Nanobody against chlorite dismutase: what each mutation did at the interface

The target is chlorite dismutase from Hyphomicrobiales, and the sequence used may be only one domain of it.

Target sequence: MPSHDNDNVTPVIFRACTFKEPEGRAAEITAVFPAELGAYDANTMSCYAHLGQHGICDVGWYIRTRPATPEEYADLKRELEAAPFGYRFKVYDRMQPWMRTARLAQERSLRGRGA

Starting nanobody: QVQLVESGGGLVQAGGSLRLSCAVSGRTDSILLVGWFRQAPGKEREFVATIVWFIGKPLYADSVKGRFTISRDTAKNMVFLQMNSLKIEDTALYYCAVNTSPGYFNVGKAEDYNYWGQGTQVTVSS

The two are predicted to dock like this:
């Protein structure tokens, strides 16, 4: 059984942000990559908004959003799975502890070995 | 408080190359992004390229992808924009910009960058 082929999926959590857009109640949908370090520490994650808009978010922003429903995120998921992005997703509805552990490991690697 | 100084602009013929530099100083320990925007007369500022400072990931506007390369030197707090195959429509005032604010931000949105340089002029002639 080739276990490595089964490990080529990208964890993703789709979030809906309503607090920046009070009028109309239309939620902005964001694909969050919870196992991918976004910037200088493990509180940050990479993300994408609609039409391939790349972003960075932190846990403070994340906890103020809600999970997007499958209907809400369907178009963004389709866009990111299509060329040129080509993602193969495993969709989670909430943060898992191992995701933060992965970001911490990436942070430690980039800061180098301790003295 | 972050200060940015751009350099390397000038006059160049179409098809030519220039290399822009941005020196970043001050409180540099909170830098998330260092990027380049440009503004032609009578137009809005346009995203060109940015680099996620800590991890070194470059991101480009479609109009410059394949022609421009952004890089950084973390030891010197410098960011560079190598501009190849320049076109007349690349003529603009080029700004270095920094984001230091946590939260959510779109890398191509000028409003999400909180420190800006004075700009360096790039003029491409036929």
């Amino acid at each position: 059984m080739p276990s490595h082929d089964n490990d080529n999926v990208t964890p993703v959590i789709f979030r809906a942000c309503t607090f920046k857009e009070p009028e109309g109640r239309a939620a902005e949908i964001t694909a969050v990559f919870p196992a991918e370090l976004g910037a200088y520490d493990a509180n940050t994650m990479s993300c994408y908004a609609h039409l391939g808009q790349h972003g960075i978010c932190d846990v403070g922003w994340y906890i103020r959003t809600r999970p997007a429903t499958p209907e809400e995120y369907a178009d963004l998921k389709r866009e990111l799975e299509a060329a040129p992005f080509g993602y193969r997703f495993k969709v989670y509805d909430r943060m898992q502890p191992w995701m933060r552990t992965a970001r911490l490991a990436q942070e430690r690697s980039l800061r180098g070995r301790g003295a | 408080q972050v200060q940015l100084v751009e350099s390397g602009g000038g006059l160049v013929q179409a098809g030519g190359s220039l290399r822009l530099s941005c020196a970043v100083s001050g409180r540099t320990d909170s830098i998330l992004l260092v990027g380049w925007f440009r503004q032609a007369p009578g137009k809005e500022r346009e995203f060109v390229a940015t680099i996620v400072w800590f991890i070194g990931k470059p991101l480009y506007a479609d109009s410059v992808k394949g022609r421009f390369t952004i890089s950084r030197d973390t030891a010197k707090n410098m960011v560079f924009l190598q501009m190849n195959s320049l076109k007349i429509e690349d003529t603009a005032l080029y700004y270095c910009a920094v984001n230091t604010s946590p939260g959510y931000f779109n890398v191509g949105k000028a409003e999400d960058y909180n420190y800006w340089g004075q700009g360096t002029q790039v003029t491409v002639s036929s």

Every structure and every outcome below was computed, so the verdicts on binding describe how good an interface looks to a model, and no experiment stands behind them.

The first step was G to Q at position 103 of the nanobody, counting straight along the chain rather than by an antibody scheme. The mutation was disfavored by the calculation, and the starting design stayed the running best. G103 sits in CDR3, where its backbone hydrogen-bonded to the target's D58. Q103 could not be placed reliably, so its contacts can't be read. A likely reason is bulk: glycine has no side chain, and glutamine brings a long one to a spot that may have little space.

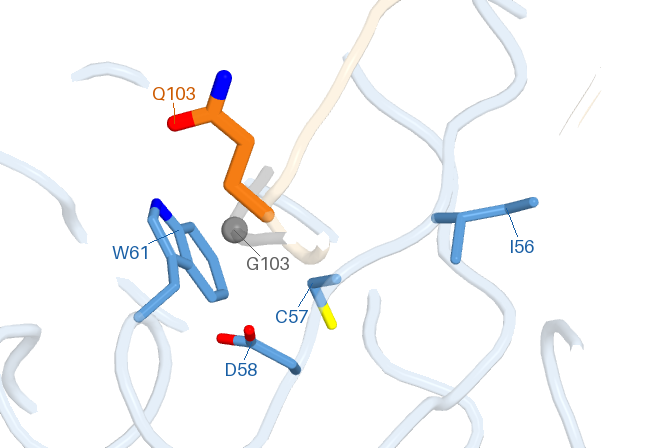
G to Q at position 103, laid onto the earlier design's pose, with the old side chain in gray, the new one in orange and target residues I56, C57, D58 and W61 in blue. Throughout, dashed lines are the polar contacts of just the one model drawn; the discussion ignores those that don't recur across predictions.

Next came N to T at position 106, also in CDR3. The modelled interaction was about as strong as before, and the mutation was not kept. N106 had hydrogen-bonded to the target's Q53 and rested against it. T106 lost that bond and made only slight contact with Q53, H54 and G55. Since the prediction hardly moved, the asparagine's hydrogen bond was probably not worth much here.

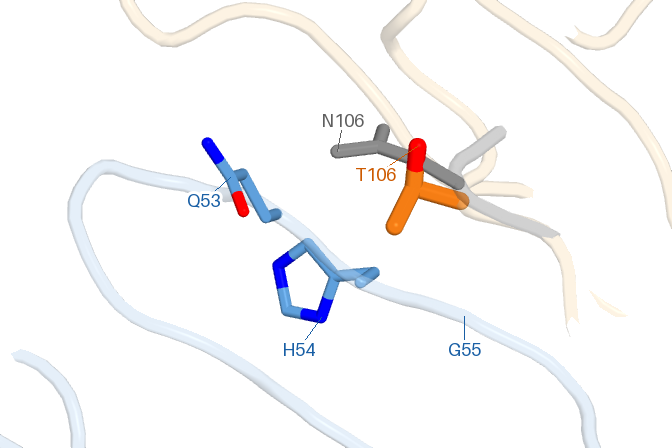
N to T at position 106, with target residues Q53, H54 and G55.

The third step was F to V at position 54, in CDR2. It was predicted to diminish binding, so F54 stayed. The phenylalanine lay against four target residues: A39, Y40, L110 and R111. The model gave no dependable position for V54. Valine is much smaller and has no aromatic ring, so it probably can't cover the same surface.

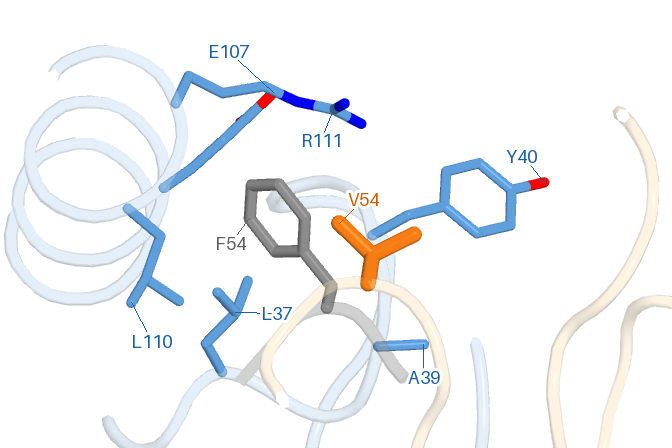
F to V at position 54, with target residues L37, A39, Y40, E107, L110 and R111.

Position 106 came up again with N to L. This mutation was strongly favored by the calculation, and it was carried forward as the new running best. The hydrogen bond to Q53 disappeared, but L106 still lay against Q53 and now reached the target's A49 as well. Nearby, the nanobody's Y104 gained a hydrogen bond to T30 and contact with it. The likely lesson is that a greasy side chain suits the nonpolar A49 better than a polar one does, though the change at Y104 may have contributed.

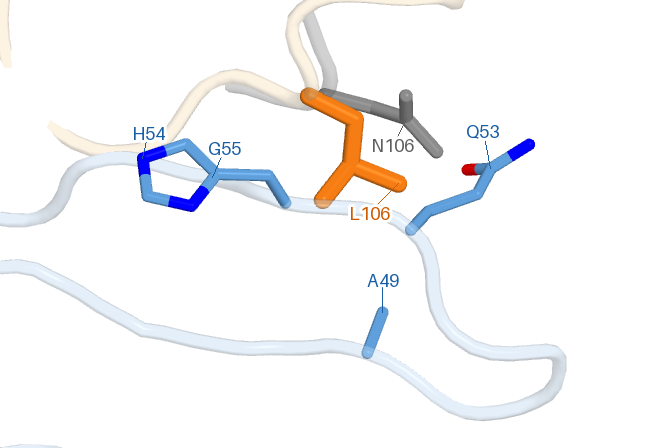
N to L at position 106, with target residues A49, Q53, H54 and G55.

The following step paired two CDR2 mutations, V to I at position 52 and I to R at position 55. Together they were expected to leave binding about where it was, and neither was kept. I52 held on to the target's I56 but lost A39. R55 kept its contact with L110, formed a salt bridge with E36 and hydrogen-bonded to the backbone of L37. Meanwhile Y104 lost its contact with T30. Gains and losses may have cancelled out, but with both mutations made at once, their separate effects are unknown.

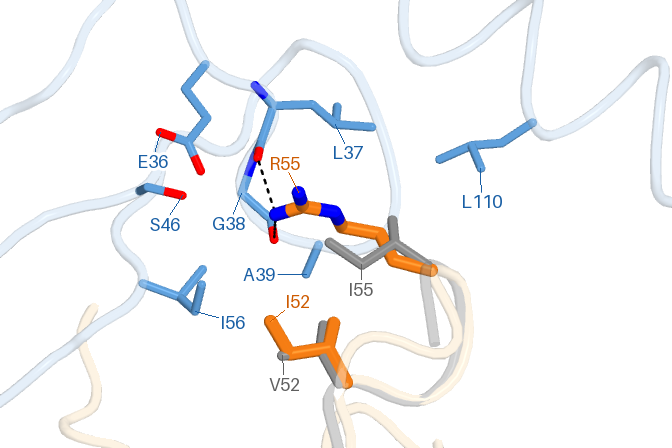
V to I at position 52 and I to R at position 55, with target residues E36, L37, G38, A39, S46, I56 and L110.

Then G103 was changed again, this time G to Y. The modelled interaction got much weaker, and glycine stayed. In the running best, G103 made two kinds of hydrogen bond to D58 through its own backbone, one of them backbone to backbone. Y103 had no trustworthy placement. As with glutamine, a large side chain probably doesn't fit.

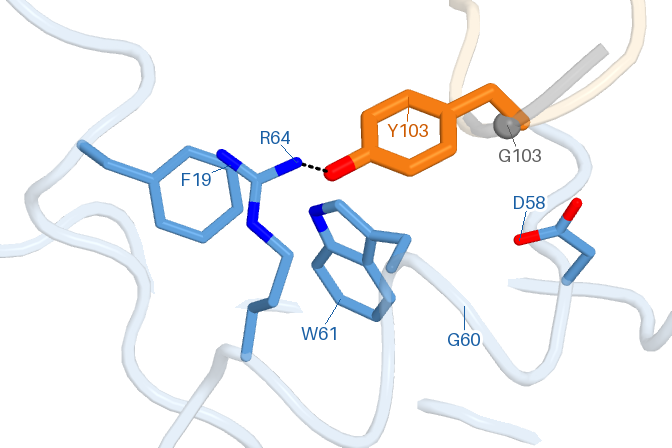
G to Y at position 103, with target residues F19, D58, G60, W61 and R64.

One residue earlier in CDR3, the next step was P to F at position 102. The calculation saw no real difference, and proline was retained. P102 had only grazed the target's D58, and F102 only grazed D58 and Y40. A big aromatic ring that settles against nothing firmly would not be expected to add much.

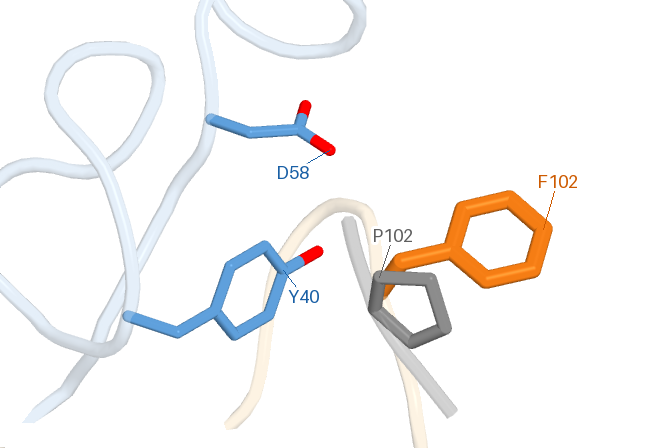
P to F at position 102, with target residues Y40 and D58.

G to A at position 103 was the gentlest change tried there, adding a single methyl group. It was nonetheless predicted to diminish binding severely, and it was dropped. A103 kept the backbone-to-backbone hydrogen bond with D58 but lost the other backbone hydrogen bond to that residue. L106 also lost its contact with A49. It seems that even a small side chain disturbs this stretch of CDR3.

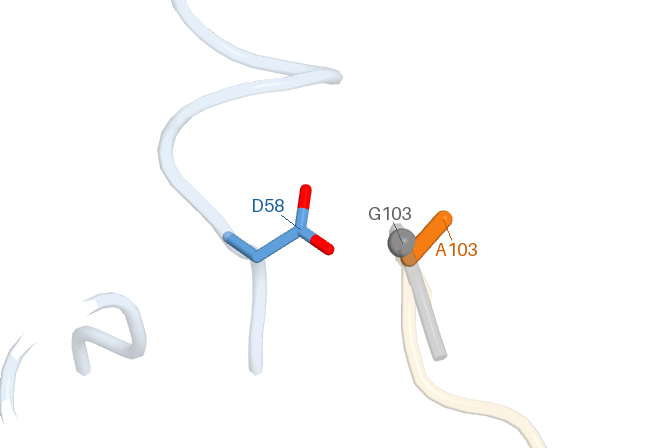
G to A at position 103, with target residue D58.

The next step combined F to I at position 54 with G to S at position 103. The pair was heavily disfavored by the calculation, and both original residues stayed. I54 touched only Y40, having lost A39, L110 and R111. S103 kept just the backbone-to-backbone bond with D58. V52 lost I56, while K57 gained a hydrogen bond to S46, which did not make up for the rest. Each mutation resembles one that had already done badly alone, but this step can't divide the blame between them.

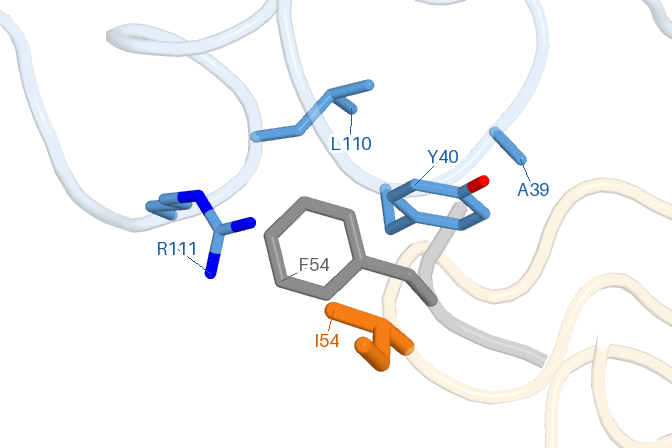
F to I at position 54, from the step that also changed position 103, with target residues A39, Y40, L110 and R111.

K to Y at position 57, at the CDR2 end of the interface, was expected to hurt binding, and the lysine stayed. K57 made only light contact with the target's E36, S46 and H54, and Y57 made no lasting contact at all. F54 also lost its hold on A39. Lysine's positive charge suits a neighborhood containing the acidic E36, and tyrosine gives that charge up.

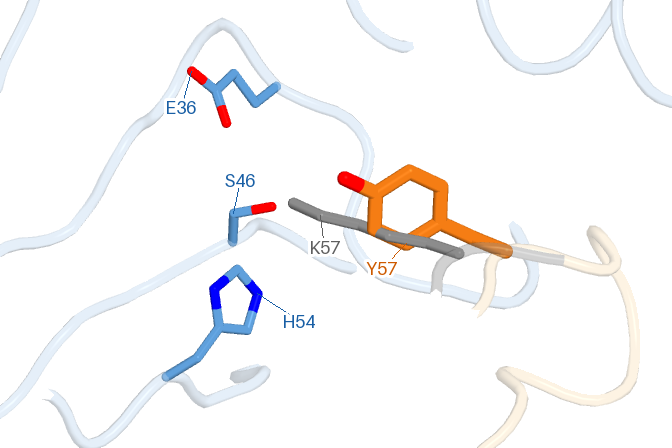
K to Y at position 57, with target residues E36, S46 and H54.

F to I at position 105 moved back to CDR3. It was predicted to boost binding, and I105 became part of the running best. The backbone-to-backbone hydrogen bond with the target's I56 survived, although the side chain's own contact with I56 did not. In exchange, two other nanobody residues moved in: L32 reached A39, and L33 reached I56. Perhaps the smaller isoleucine made room for them.

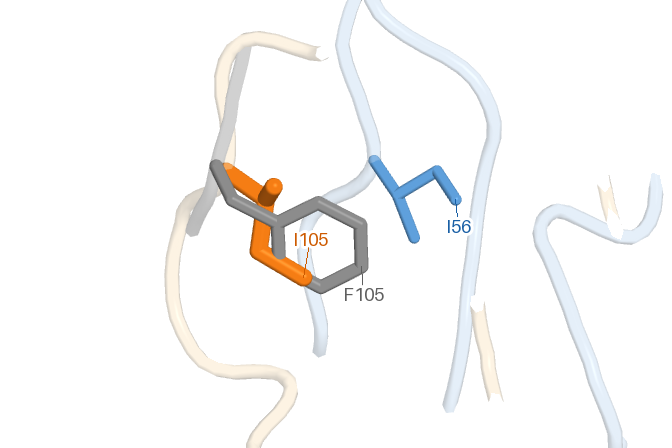
F to I at position 105, with target residue I56.

The next step was L to Y at position 32, in CDR1. The mutation was disfavored by the calculation, and leucine was kept. Both side chains lay against the same two target residues, A39 and Y40, so the listed contacts don't explain the drop.

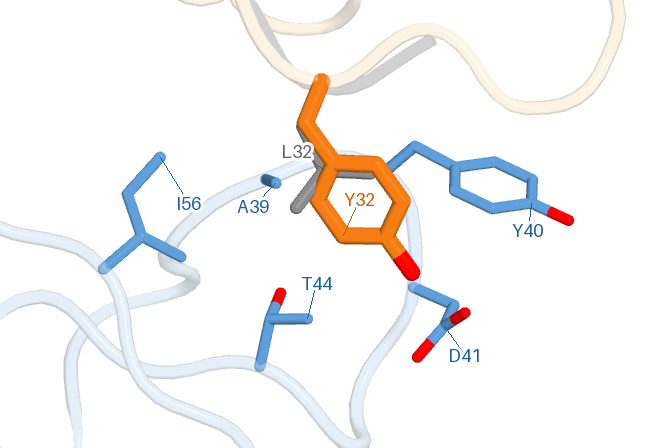
L to Y at position 32, with target residues A39, Y40, D41, T44 and I56.

After that, L to I at position 32 was paired with P to V at position 102. The modelled interaction got stronger, and both mutations were carried forward. I32 kept Y40 but let go of A39. V102 settled against I56, C57 and D58, where proline had made only faint contact, and I105 regained its side-chain contact with I56. The added nonpolar contact around I56 may account for the gain, but the step doesn't show which mutation mattered more.

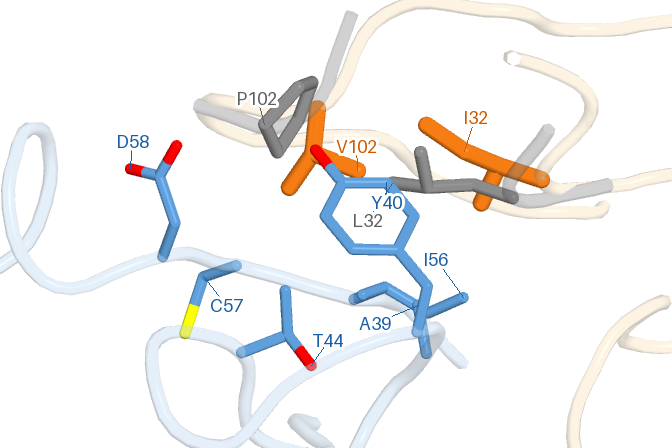
L to I at position 32 and P to V at position 102, with target residues A39, Y40, T44, I56, C57 and D58.

G to S at position 103 then returned, this time alongside L to Q at position 106. The pair was expected to hurt binding, and neither was kept. S103 preserved the backbone-to-backbone bond with D58, which by now was the only one G103 made. Q106 gave up A49 and Q53 for a hydrogen bond to the target's E28, and V102 lost D58. Trading nonpolar contact for a polar bond may have been a poor exchange, but the serine could also have done harm.

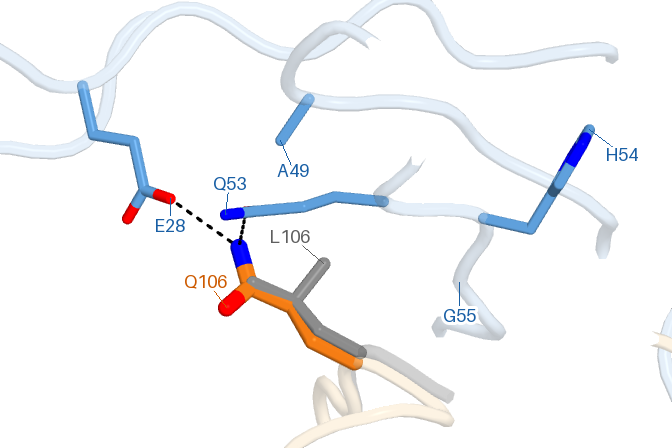
L to Q at position 106, from the step that also changed position 103, with target residues E28, A49, Q53, H54 and G55.

V to K at position 102 was the last step. The prediction stayed about level, and valine was retained. K102 left I56, C57 and D58 and lay against Y40 instead. The contacts don't show why losing three neighbors cost so little, but the result does suggest that position 102 is forgiving.

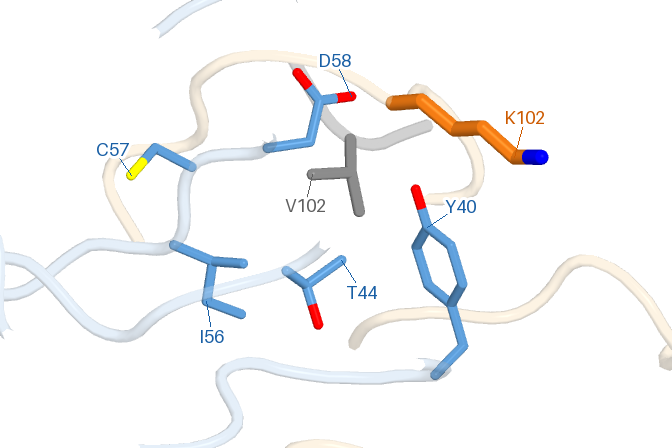
V to K at position 102, with target residues Y40, T44, I56, C57 and D58.

The overall best was therefore the design from the step that paired I32 with V102. It differs from the start by four mutations: L to I at 32, P to V at 102, F to I at 105 and N to L at 106. The calculation favored it over the starting nanobody by a large margin.

Final nanobody: QVQLVESGGGLVQAGGSLRLSCAVSGRTDSIILVGWFRQAPGKEREFVATIVWFIGKPLYADSVKGRFTISRDTAKNMVFLQMNSLKIEDTALYYCAVNTSVGYILVGKAEDYNYWGQGTQVTVSS

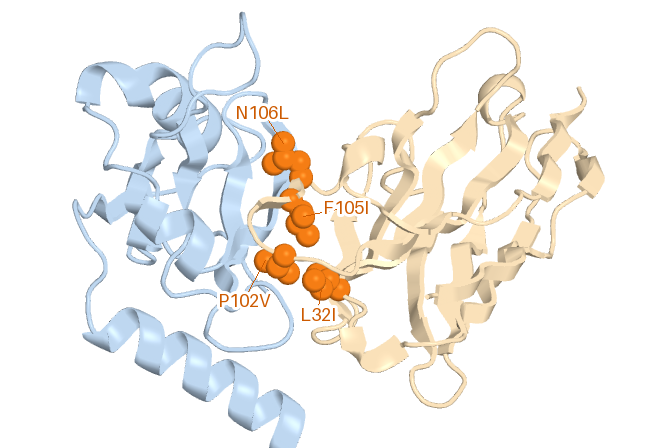
The whole final complex, with the target in pale blue, the nanobody in pale orange and the side chains that differ from the start as orange spheres.

What does this target want from a binder? The predictions favor a mostly nonpolar CDR3 held in place by its backbone. At position 106, leucine against A49 and Q53 gave the clearest gain, while threonine changed little and glutamine did worse in a pair. At 105, isoleucine was preferred to phenylalanine, with the backbone bond to I56 kept in both. Position 103 is best left as glycine beside D58: glutamine, tyrosine and alanine all lost ground alone, and serine appeared only in pairs that did. Position 102 tolerated proline, phenylalanine, valine and lysine, so valine's benefit there remains uncertain.

In CDR2, the predictions favor a large aromatic residue at 54, spread over A39, Y40, L110 and R111. Valine fell short there, and isoleucine was in a pair that did too. They also favor a positive charge at 57, where the final model shows K57 in a salt bridge with E36. An added charge at 55, tested together with a change at 52, brought no clear gain despite its own salt bridge to E36. In CDR1, position 32 seems to prefer leucine or isoleucine to tyrosine, though isoleucine was tested only alongside V102.

Y104, L59 and V107 also touch the target in the final model, at T30, C47 and W61 for the first and H54 for the other two. None of them was mutated, so their importance is untested even by calculation. The main things to avoid are any side chain at 103, a small one at 54, and giving up nonpolar contact at 106 for a new hydrogen bond.